# Substitutions in an antibody Fv modelled against a cytochrome P460 domain-containing protein

The target was a bacterial cytochrome P460 domain-containing protein.

Target sequence: MMRGSRLLTLLGGTLLALSTLPLRPTPAADPVPYPKGYRQWTHIKSMVIQPGHPLFEAFGGIHHIYANPKALTAYQKGAPFPDGSVIVFDLLEAKAEDGALVEGARKVVGVMVKDRRRYASTGGWGFEGFKGDTQERVVQDMNQCFGCHMSAKDTDYVFSRYRP

Starting Fv, with heavy chain (HC) and light chain (LC) each numbered sequentially: VH: EVQLQQSGAELVKPGSSVKISCKTSGDTYTDYAINWVKQSHGKSLEWIGNIYPGKGITRYNQKFKGKATLTVDKSSSTAYIQLNSLTSEDSAVYYCARSYVGIFPDFNGPFDYWGQGTTLTVSS VL: DIVMTQSPASLSASVGDTVTITCRASEFIYGPITWYQQKQGGSPQLLVYAGSFLGDAVPSRFSGSGSGTQFSLKINRLQPEDFGTYYCQHIITRPLAFGGGTKLEIK

The predicted pose of the binder on its target:
């Protein structure tokens, strides 16, 4: 609650005693933002997932991991990611072309945002995906995203590692 | 609240075909799949495939390709499974179940709502 | 294709007991599994998803755990309404597959 104002009609009555209520995740009020300019952030790693890989149907293609400055610091030091860390999973089709795999159309821009208060139920991470180049949101249940990421608890729920 | 209502029990002869319906009501999401599951002998559950009603995209377990055809009527929010060339091995309870994508369009979610089941008996 | 092997196939227990049902995958599962409960005469119902999240109205005495190839469902303080059959399911890789089921009978 913003300090200095009981003036809030929204905060009135028994509902406004919520200044002492627990924080709730807010999928409607504070959606995970599109990571504008992420292509200029630090590239962490790439991976190609091809047919035969167990995750091919979900994540097949070429993906790139980008990190904003706060997230990069945590990658470099192996420390927990501070609030405001943003990690991007940029997934594109992989097209075979004359002995190379080249990038095709963008499939999804996956985003993780660290905010321990807002996203307490999902390890302090908010999750979202943006379809192709459209910025249409695709995540309906962050619990499902976190279900996979729980296995990386020892690295603050992040699978990727920085290669200097 | 989401409900899935299936068509009633079927008693059919070998070699025939049957079409089972699954009507969804109360669903506010447009990016969900209807999954079909076969339960034989009151025990084993087998995933047959799924269909995305909004897009009409289908996925099949290879075991059921040629046996099952999944379709949807978007105007009535009704999904269908057609089973062809029936044999006694097809006698089972068939369920429809909803899932929605939690992260990506091709990512499967848990089956959060189930139809009541449709008993199919194929008698010689 | 990944095969899910549940154990035990059947189990008898008393009200108040704690029971554990296991599910083993034939290959590494890149992600969590799902658990369903099917009461006699009913459809399967979502019990645990995304590893440890409970379905709607599922009591906190149910818990899921595990990763990779070994997964468990634990039921604390067993109640009469818990009898039925429990199924695990993997959902990350197609074809989706269920375990063979565990029938839980209350003494």

All structures and effects on binding described here came from computation rather than experiment.

## HC Y29S and LC S52V

The first candidate combined HC Y29S with LC S52V and ranked about level with the starting design, which remained the running best. Serine gave up the contact between HC Tyr29 and target Gln140, while LC Val52 settled against target Met150, which the original serine had only grazed. LC Tyr30 also left target Leu55. These changes may have cancelled, or each may have mattered little.

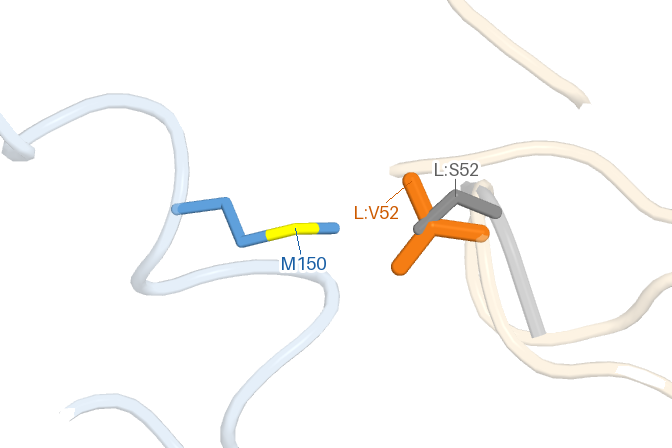
LC S52V beside target Met150, with the old side chain in gray, the new one in orange and the target in blue. Throughout, dashed lines are the polar contacts of just the one model drawn; the text goes by what most predictions agree on, which may be fewer bonds.

## HC Y100I and LC S52Q

With HC Y100I and LC S52Q, predicted affinity was higher, and this candidate became the running best. HC Tyr100 had rested on target Gln140; isoleucine scarcely reached it, but HC Asp31 and Val101 gained backbone hydrogen bonds to that residue. LC Gln52 lay against target Met150, while HC Ile103 lost target Val139. Removing the bulky ring may have let the backbone approach Gln140, although neither substitution was tested alone.

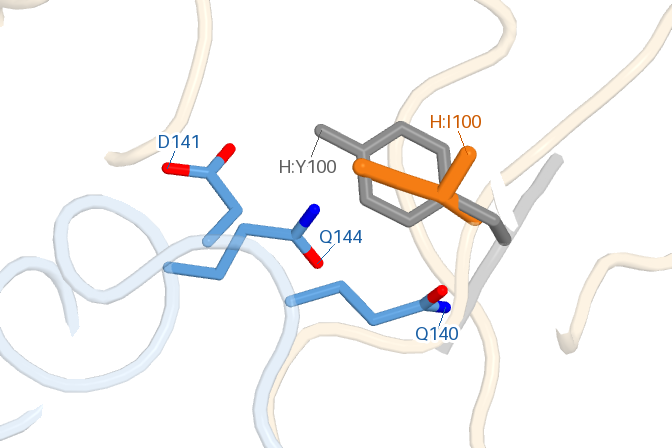
HC Y100I with target Gln140, Asp141 and Gln144.

## HC G102L

HC G102L left predicted affinity essentially unchanged and was not kept. Leucine packed against target Gln144 and Cys145, which glycine had only skimmed. HC Ile103 also reached target Val108, and HC Phe104 reached target Ala58 and Leu91. The contacts did not explain why this extra packing brought no advantage.

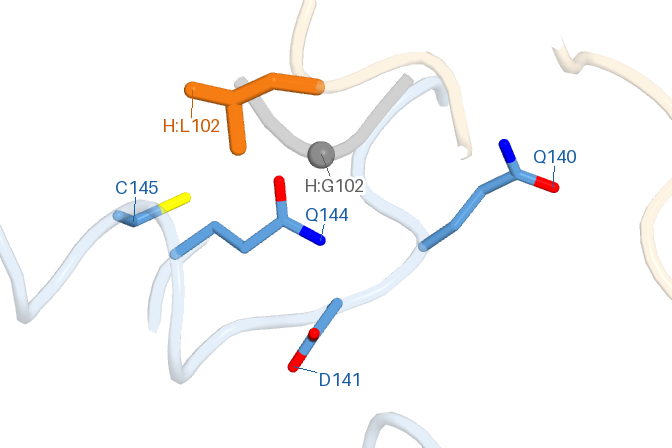
HC G102L with target Gln140, Asp141, Gln144 and Cys145.

## HC Y29G, I100E and P105L with LC T93S

A candidate carrying HC Y29G, I100E and P105L with LC T93S ranked worse than the running best. HC Glu100 put a negative charge near target Asp141, making repulsion a plausible cause. However, HC Gly29 also lost target Gln140, and LC Ser93 made less contact with target Pro54 than threonine had. HC position 105 stayed clear of the target, and new packing between LC Ile92 and target Leu55 evidently did not compensate.

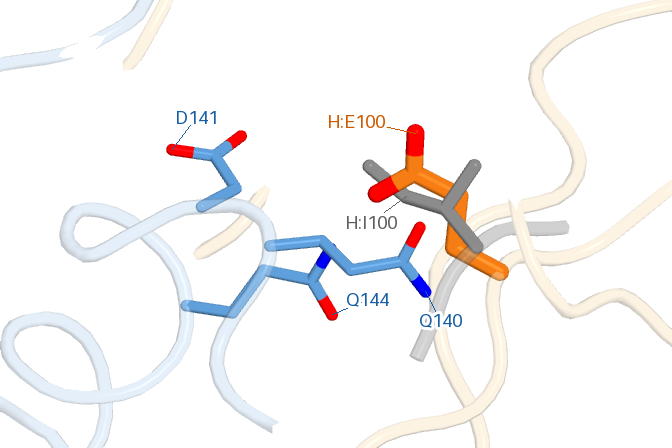
HC I100E with target Gln140, Asp141 and Gln144.

## LC P32N

The modelled interaction became stronger with LC P32N alone, which was carried forward. Asparagine preserved proline's packing against target Gly147 and Cys148 and added a hydrogen bond between its own backbone and that of Gly147. Proline has no amide hydrogen to donate, so the benefit probably came from the main chain more than from the new side chain. Among other shifts, HC Gly102 gained a backbone hydrogen bond to target Gln144, and LC Tyr30 exchanged target Pro54 for Cys148.

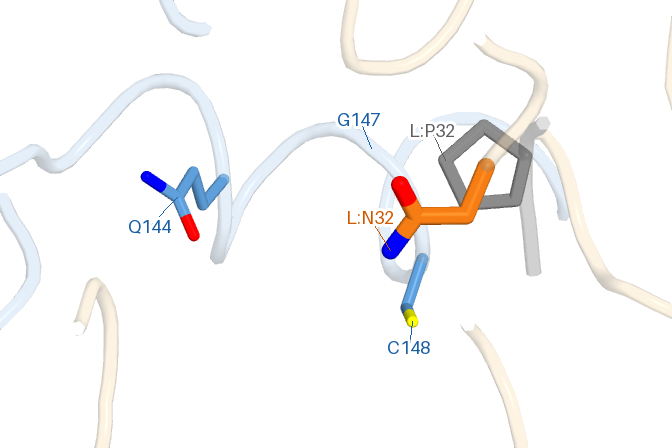
LC P32N with target Gln144, Gly147 and Cys148.

## HC G102Y and P110T with LC Y49F and F53L

Combining HC G102Y and P110T with LC Y49F and F53L produced a large predicted loss. Without its hydroxyl, LC position 49 lost hydrogen bonds to target Asp141 and Asn143, and LC Leu53 lacked phenylalanine's contact with target Phe146. HC Tyr102 hydrogen-bonded to the backbone of target Gln144 and Cys145, and HC Thr110 also bonded to Gln144. The light-chain losses may have outweighed these additions.

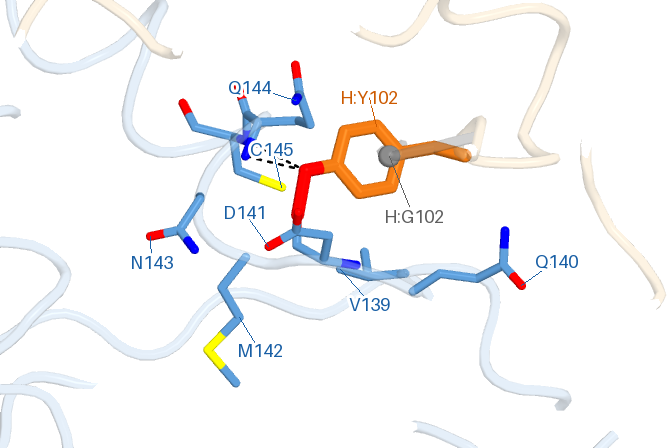
HC G102Y with the target segment from Val139 to Cys145.

## HC D31Y and G109N

The pair HC D31Y and G109N was computed to be unfavorable. HC Tyr31 lost the backbone hydrogen bond that aspartate had made to target Gln140. HC Asn109 contacted target Gln144 more fully than glycine had, but the backbone bond from HC Gly102 to that residue disappeared. Trading hydrogen bonds for packing may have been costly here.

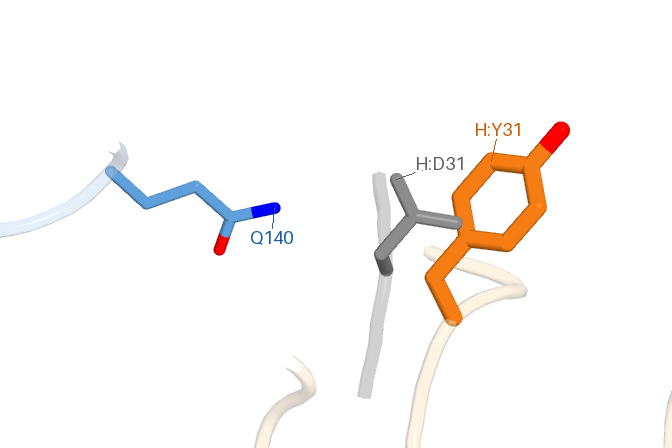
HC D31Y beside target Gln140.

## HC D31H and LC Y30R

Predicted affinity was much lower with HC D31H and LC Y30R. HC His31 kept the backbone bond to target Gln140 and added packing there. LC Arg30 retained target Cys148 and Phe159 but lost tyrosine's contact with Ser151, and HC Phe104 left target Ala58 and Val108. A charge on the largely nonpolar surface facing LC position 30 seemed the likelier liability, although the pairing left this unresolved.

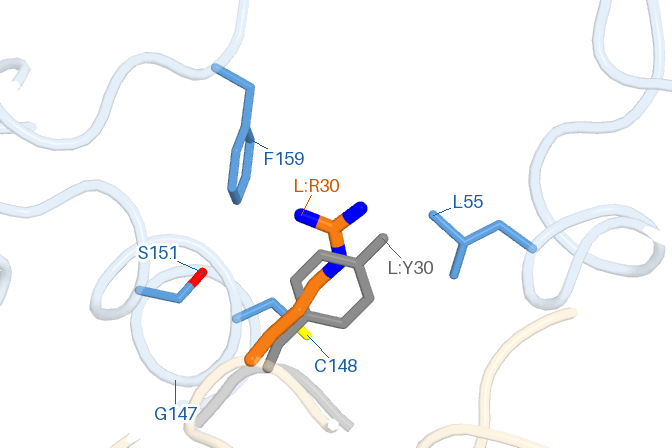
LC Y30R with target Leu55, Gly147, Cys148, Ser151 and Phe159.

## HC A33S

HC A33S made no appreciable difference to the ranking and was not retained. Neither alanine nor serine made lasting contact with the target, so the added hydroxyl presumably had no partner across the interface.

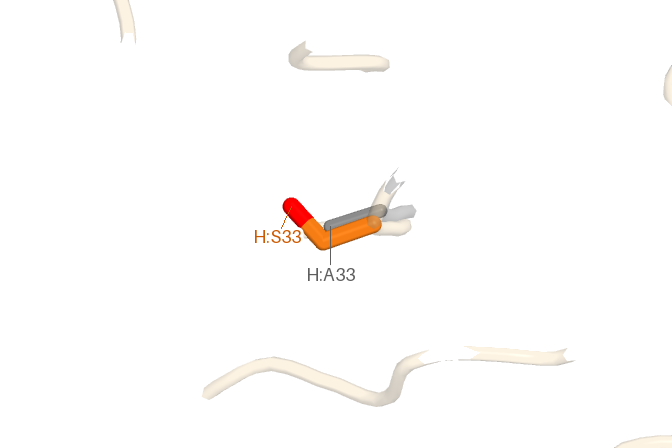
HC A33S, with no target residue near enough to be drawn.

## HC T30F and LC G31W

Together, HC T30F and LC G31W made the modelled interaction much weaker. Both rings found partners: HC Phe30 met target Gln140, and LC Trp31 met target Leu55, Phe59 and Cys148. Yet LC positions 31 and 32 both lost their main-chain hydrogen bonds with target Gly147. Glycine probably allowed a close approach of the two backbones that tryptophan prevented.

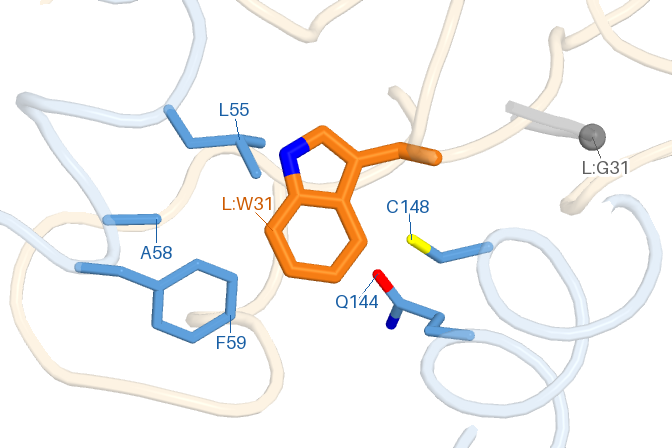
LC G31W with target Leu55, Phe59 and Cys148, the old binder superimposed on the new pose.

## HC I100T

The candidate with HC I100T ranked alongside the running best, and isoleucine stayed. Both side chains only brushed the target. Backbone bonds from HC Val101 to target Gln140 and from HC Gly102 to target Gln144 disappeared, as did the contact of HC Tyr29 with Gln140, suggesting that these interactions were dispensable in this setting.

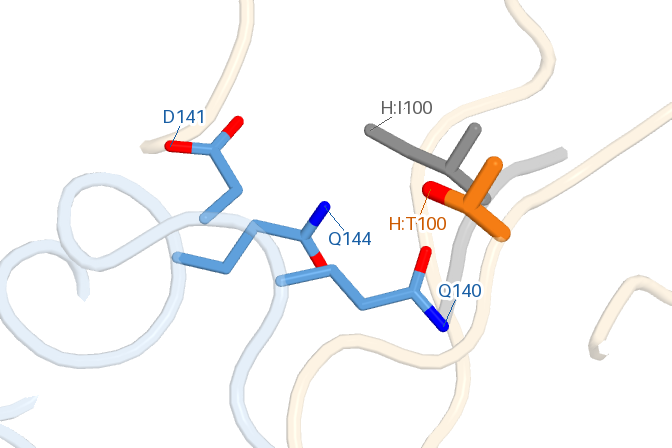
HC I100T with target Gln140, Asp141 and Gln144.

## HC P110A with LC G31A, Y49H and R94G

HC P110A with LC G31A, Y49H and R94G ranked far worse. HC Ala110 lost target Gln144, LC His49 lost tyrosine's hydrogen bonds to target Asp141 and Asn143, and LC Gly94 could not form arginine's salt bridge with target Glu57. Both backbone bonds to target Gly147 also vanished. The binder shifted, bringing HC Arg59 and Asn108 to Glu57, but with so much disturbed, no single substitution could be blamed.

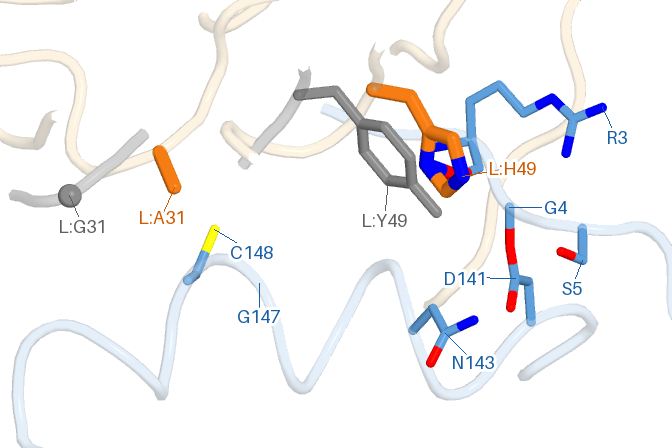
LC Y49H and G31A with target residues including Asp141, Asn143, Gly147 and Cys148.

## HC Y29S, G102M and F107I with LC T93H

A predicted gain followed HC Y29S, G102M and F107I with LC T93H, and all four entered the running best. HC Met102 exchanged glycine's backbone bond to target Gln144 for packing against Val138 and Val139. HC Ile107 met target Phe59 where phenylalanine had met Ala58, and HC Pro105 took over target Ala58 and Val108 from HC Phe104 while also reaching Phe59. LC His93 pressed more fully against target Pro54, whereas HC Ser29 released target Gln140. A better hydrophobic fit of the third heavy-chain loop was a plausible explanation, though individual contributions were not isolated.

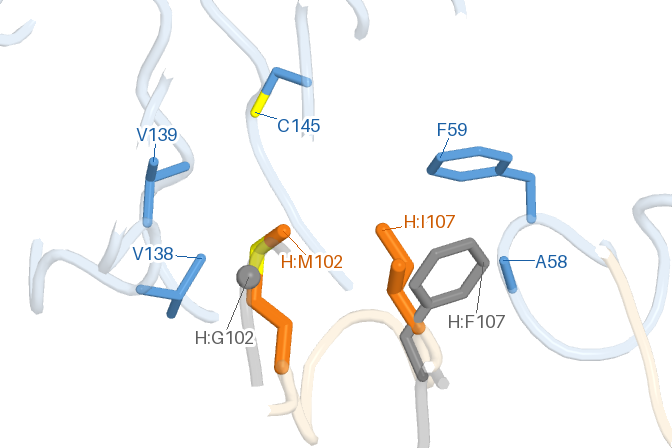
HC G102M and F107I with target Ala58, Phe59, Val138, Val139 and Cys145, the old binder superimposed on the new pose.

## HC P110I with LC Y49H, G51T and R94F

Introducing HC P110I with LC Y49H, G51T and R94F lowered predicted affinity sharply. HC Ile110 kept target Gln144 and LC Thr51 gained target Met150. However, LC His49 lacked the hydrogen bonds to target Asp141 and Asn143, LC Phe94 lost the salt bridge and backbone bond to target Glu57, and LC Asn32 lost its bond to target Gly147. Added packing apparently could not replace these polar links.

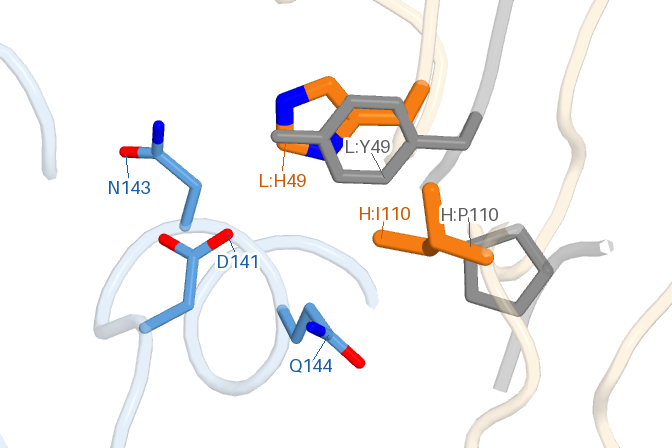
LC Y49H and HC P110I with target Asp141, Asn143 and Gln144.

## HC S29G with LC F28S, Y30Q and R94N

The combination of HC S29G with LC F28S, Y30Q and R94N was computed to be strongly unfavorable. The first two positions had little or no contact to lose. LC Gln30 hydrogen-bonded to target Ser151 but gave up tyrosine's packing against Leu55, while the short, neutral LC Asn94 hardly reached target Glu57. Losing the salt bridge, the tyrosine ring or both probably accounted for the result.

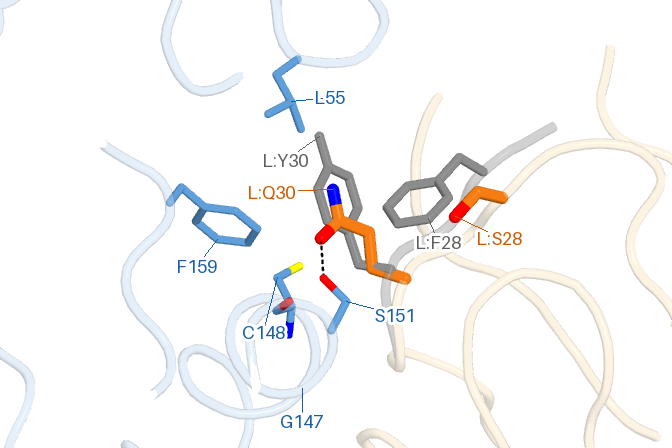
LC Y30Q and F28S with target Leu55, Gly147, Cys148, Ser151 and Phe159.

## LC A50L

On its own, LC A50L caused a large predicted loss. Alanine had sat lightly against target Asn143, Gln144, Gly147 and Met150. Leucine packed against the first two, and the heavy chain gained contacts with Gln144 through Ile100 and Met102. However, HC Pro110 lost that residue, and LC Asn32 lost both its packing and its backbone bond with target Gly147. The larger side chain appeared to act as a wedge in a tightly fitted region.

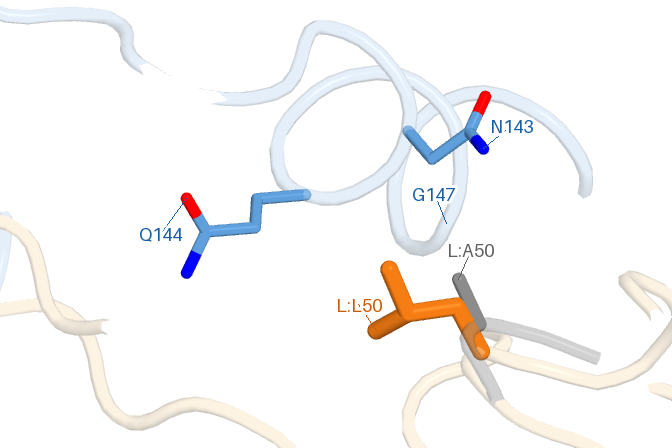
LC A50L with target Asn143, Gln144 and Gly147.

## LC F53T and R94H

With LC F53T and R94H, the modelled interaction weakened. LC Thr53 gained a hydrogen bond to target Asn143 but lost the aromatic contact with Phe146. LC His94 still hydrogen-bonded to target Glu57 but formed no salt bridge, consistent with a mostly uncharged side chain. Either loss could have been responsible.

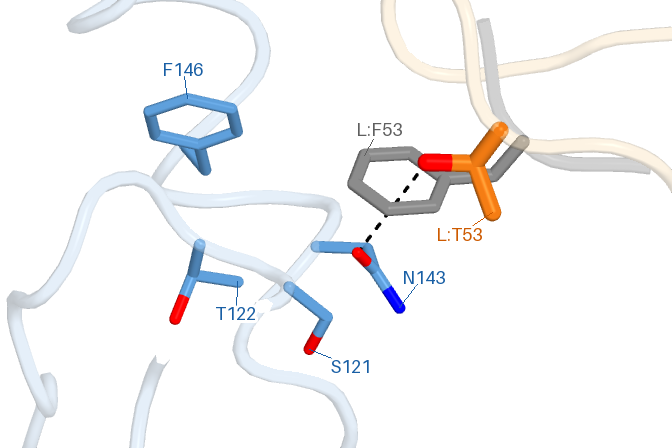
LC F53T with target Ser121, Thr122, Asn143 and Phe146.

## The final design and what the predictions favored

The best design overall carried HC Y29S, Y100I, G102M and F107I with LC P32N, S52Q and T93H. It ranked far better than the start, and its interface was predicted with confidence.

Final sequence: VH: EVQLQQSGAELVKPGSSVKISCKTSGDTSTDYAINWVKQSHGKSLEWIGNIYPGKGITRYNQKFKGKATLTVDKSSSTAYIQLNSLTSEDSAVYYCARSIVMIFPDINGPFDYWGQGTTLTVSS VL: DIVMTQSPASLSASVGDTVTITCRASEFIYGNITWYQQKQGGSPQLLVYAGQFLGDAVPSRFSGSGSGTQFSLKINRLQPEDFGTYYCQHIIHRPLAFGGGTKLEIK

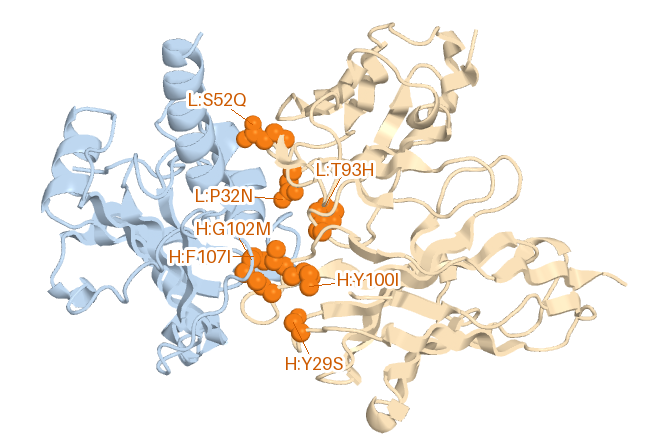
The final complex, with the target in pale blue, the binder in pale orange and side chains that differ from the start as orange spheres.

The predictions favored a close fit between the light chain and the helical target surface around Gly147. LC Gly31 and Asn32 supplied backbone hydrogen bonds there, and single substitutions supported asparagine over proline at LC position 32 and a small residue at LC position 50. Every candidate that broke the Asn32 bond ranked far worse.

Evidence from combined substitutions was less direct. It favored a tyrosine hydroxyl at LC position 49 for target Asp141 and Asn143, and a positively charged arginine at LC position 94 for target Glu57. Aromatic rings were preferred at LC position 30, against target Leu55, Cys148 and Phe159, and at LC position 53, against target Phe146.

In the heavy chain, the favored arrangement held target Gln140 through backbone bonds from Asp31 and Val101, with a modest, uncharged residue at position 100. Nonpolar side chains supplied the packing: HC Met102 on target Val138 and Val139, HC Pro105 and Ile107 around target Phe59, and HC Pro110 on target Gln144.

The predictions argued against a negative charge near target Asp141, against removing the salt bridge to target Glu57, and above all against bulk that added packing at the expense of the backbone bonds to target Gly147.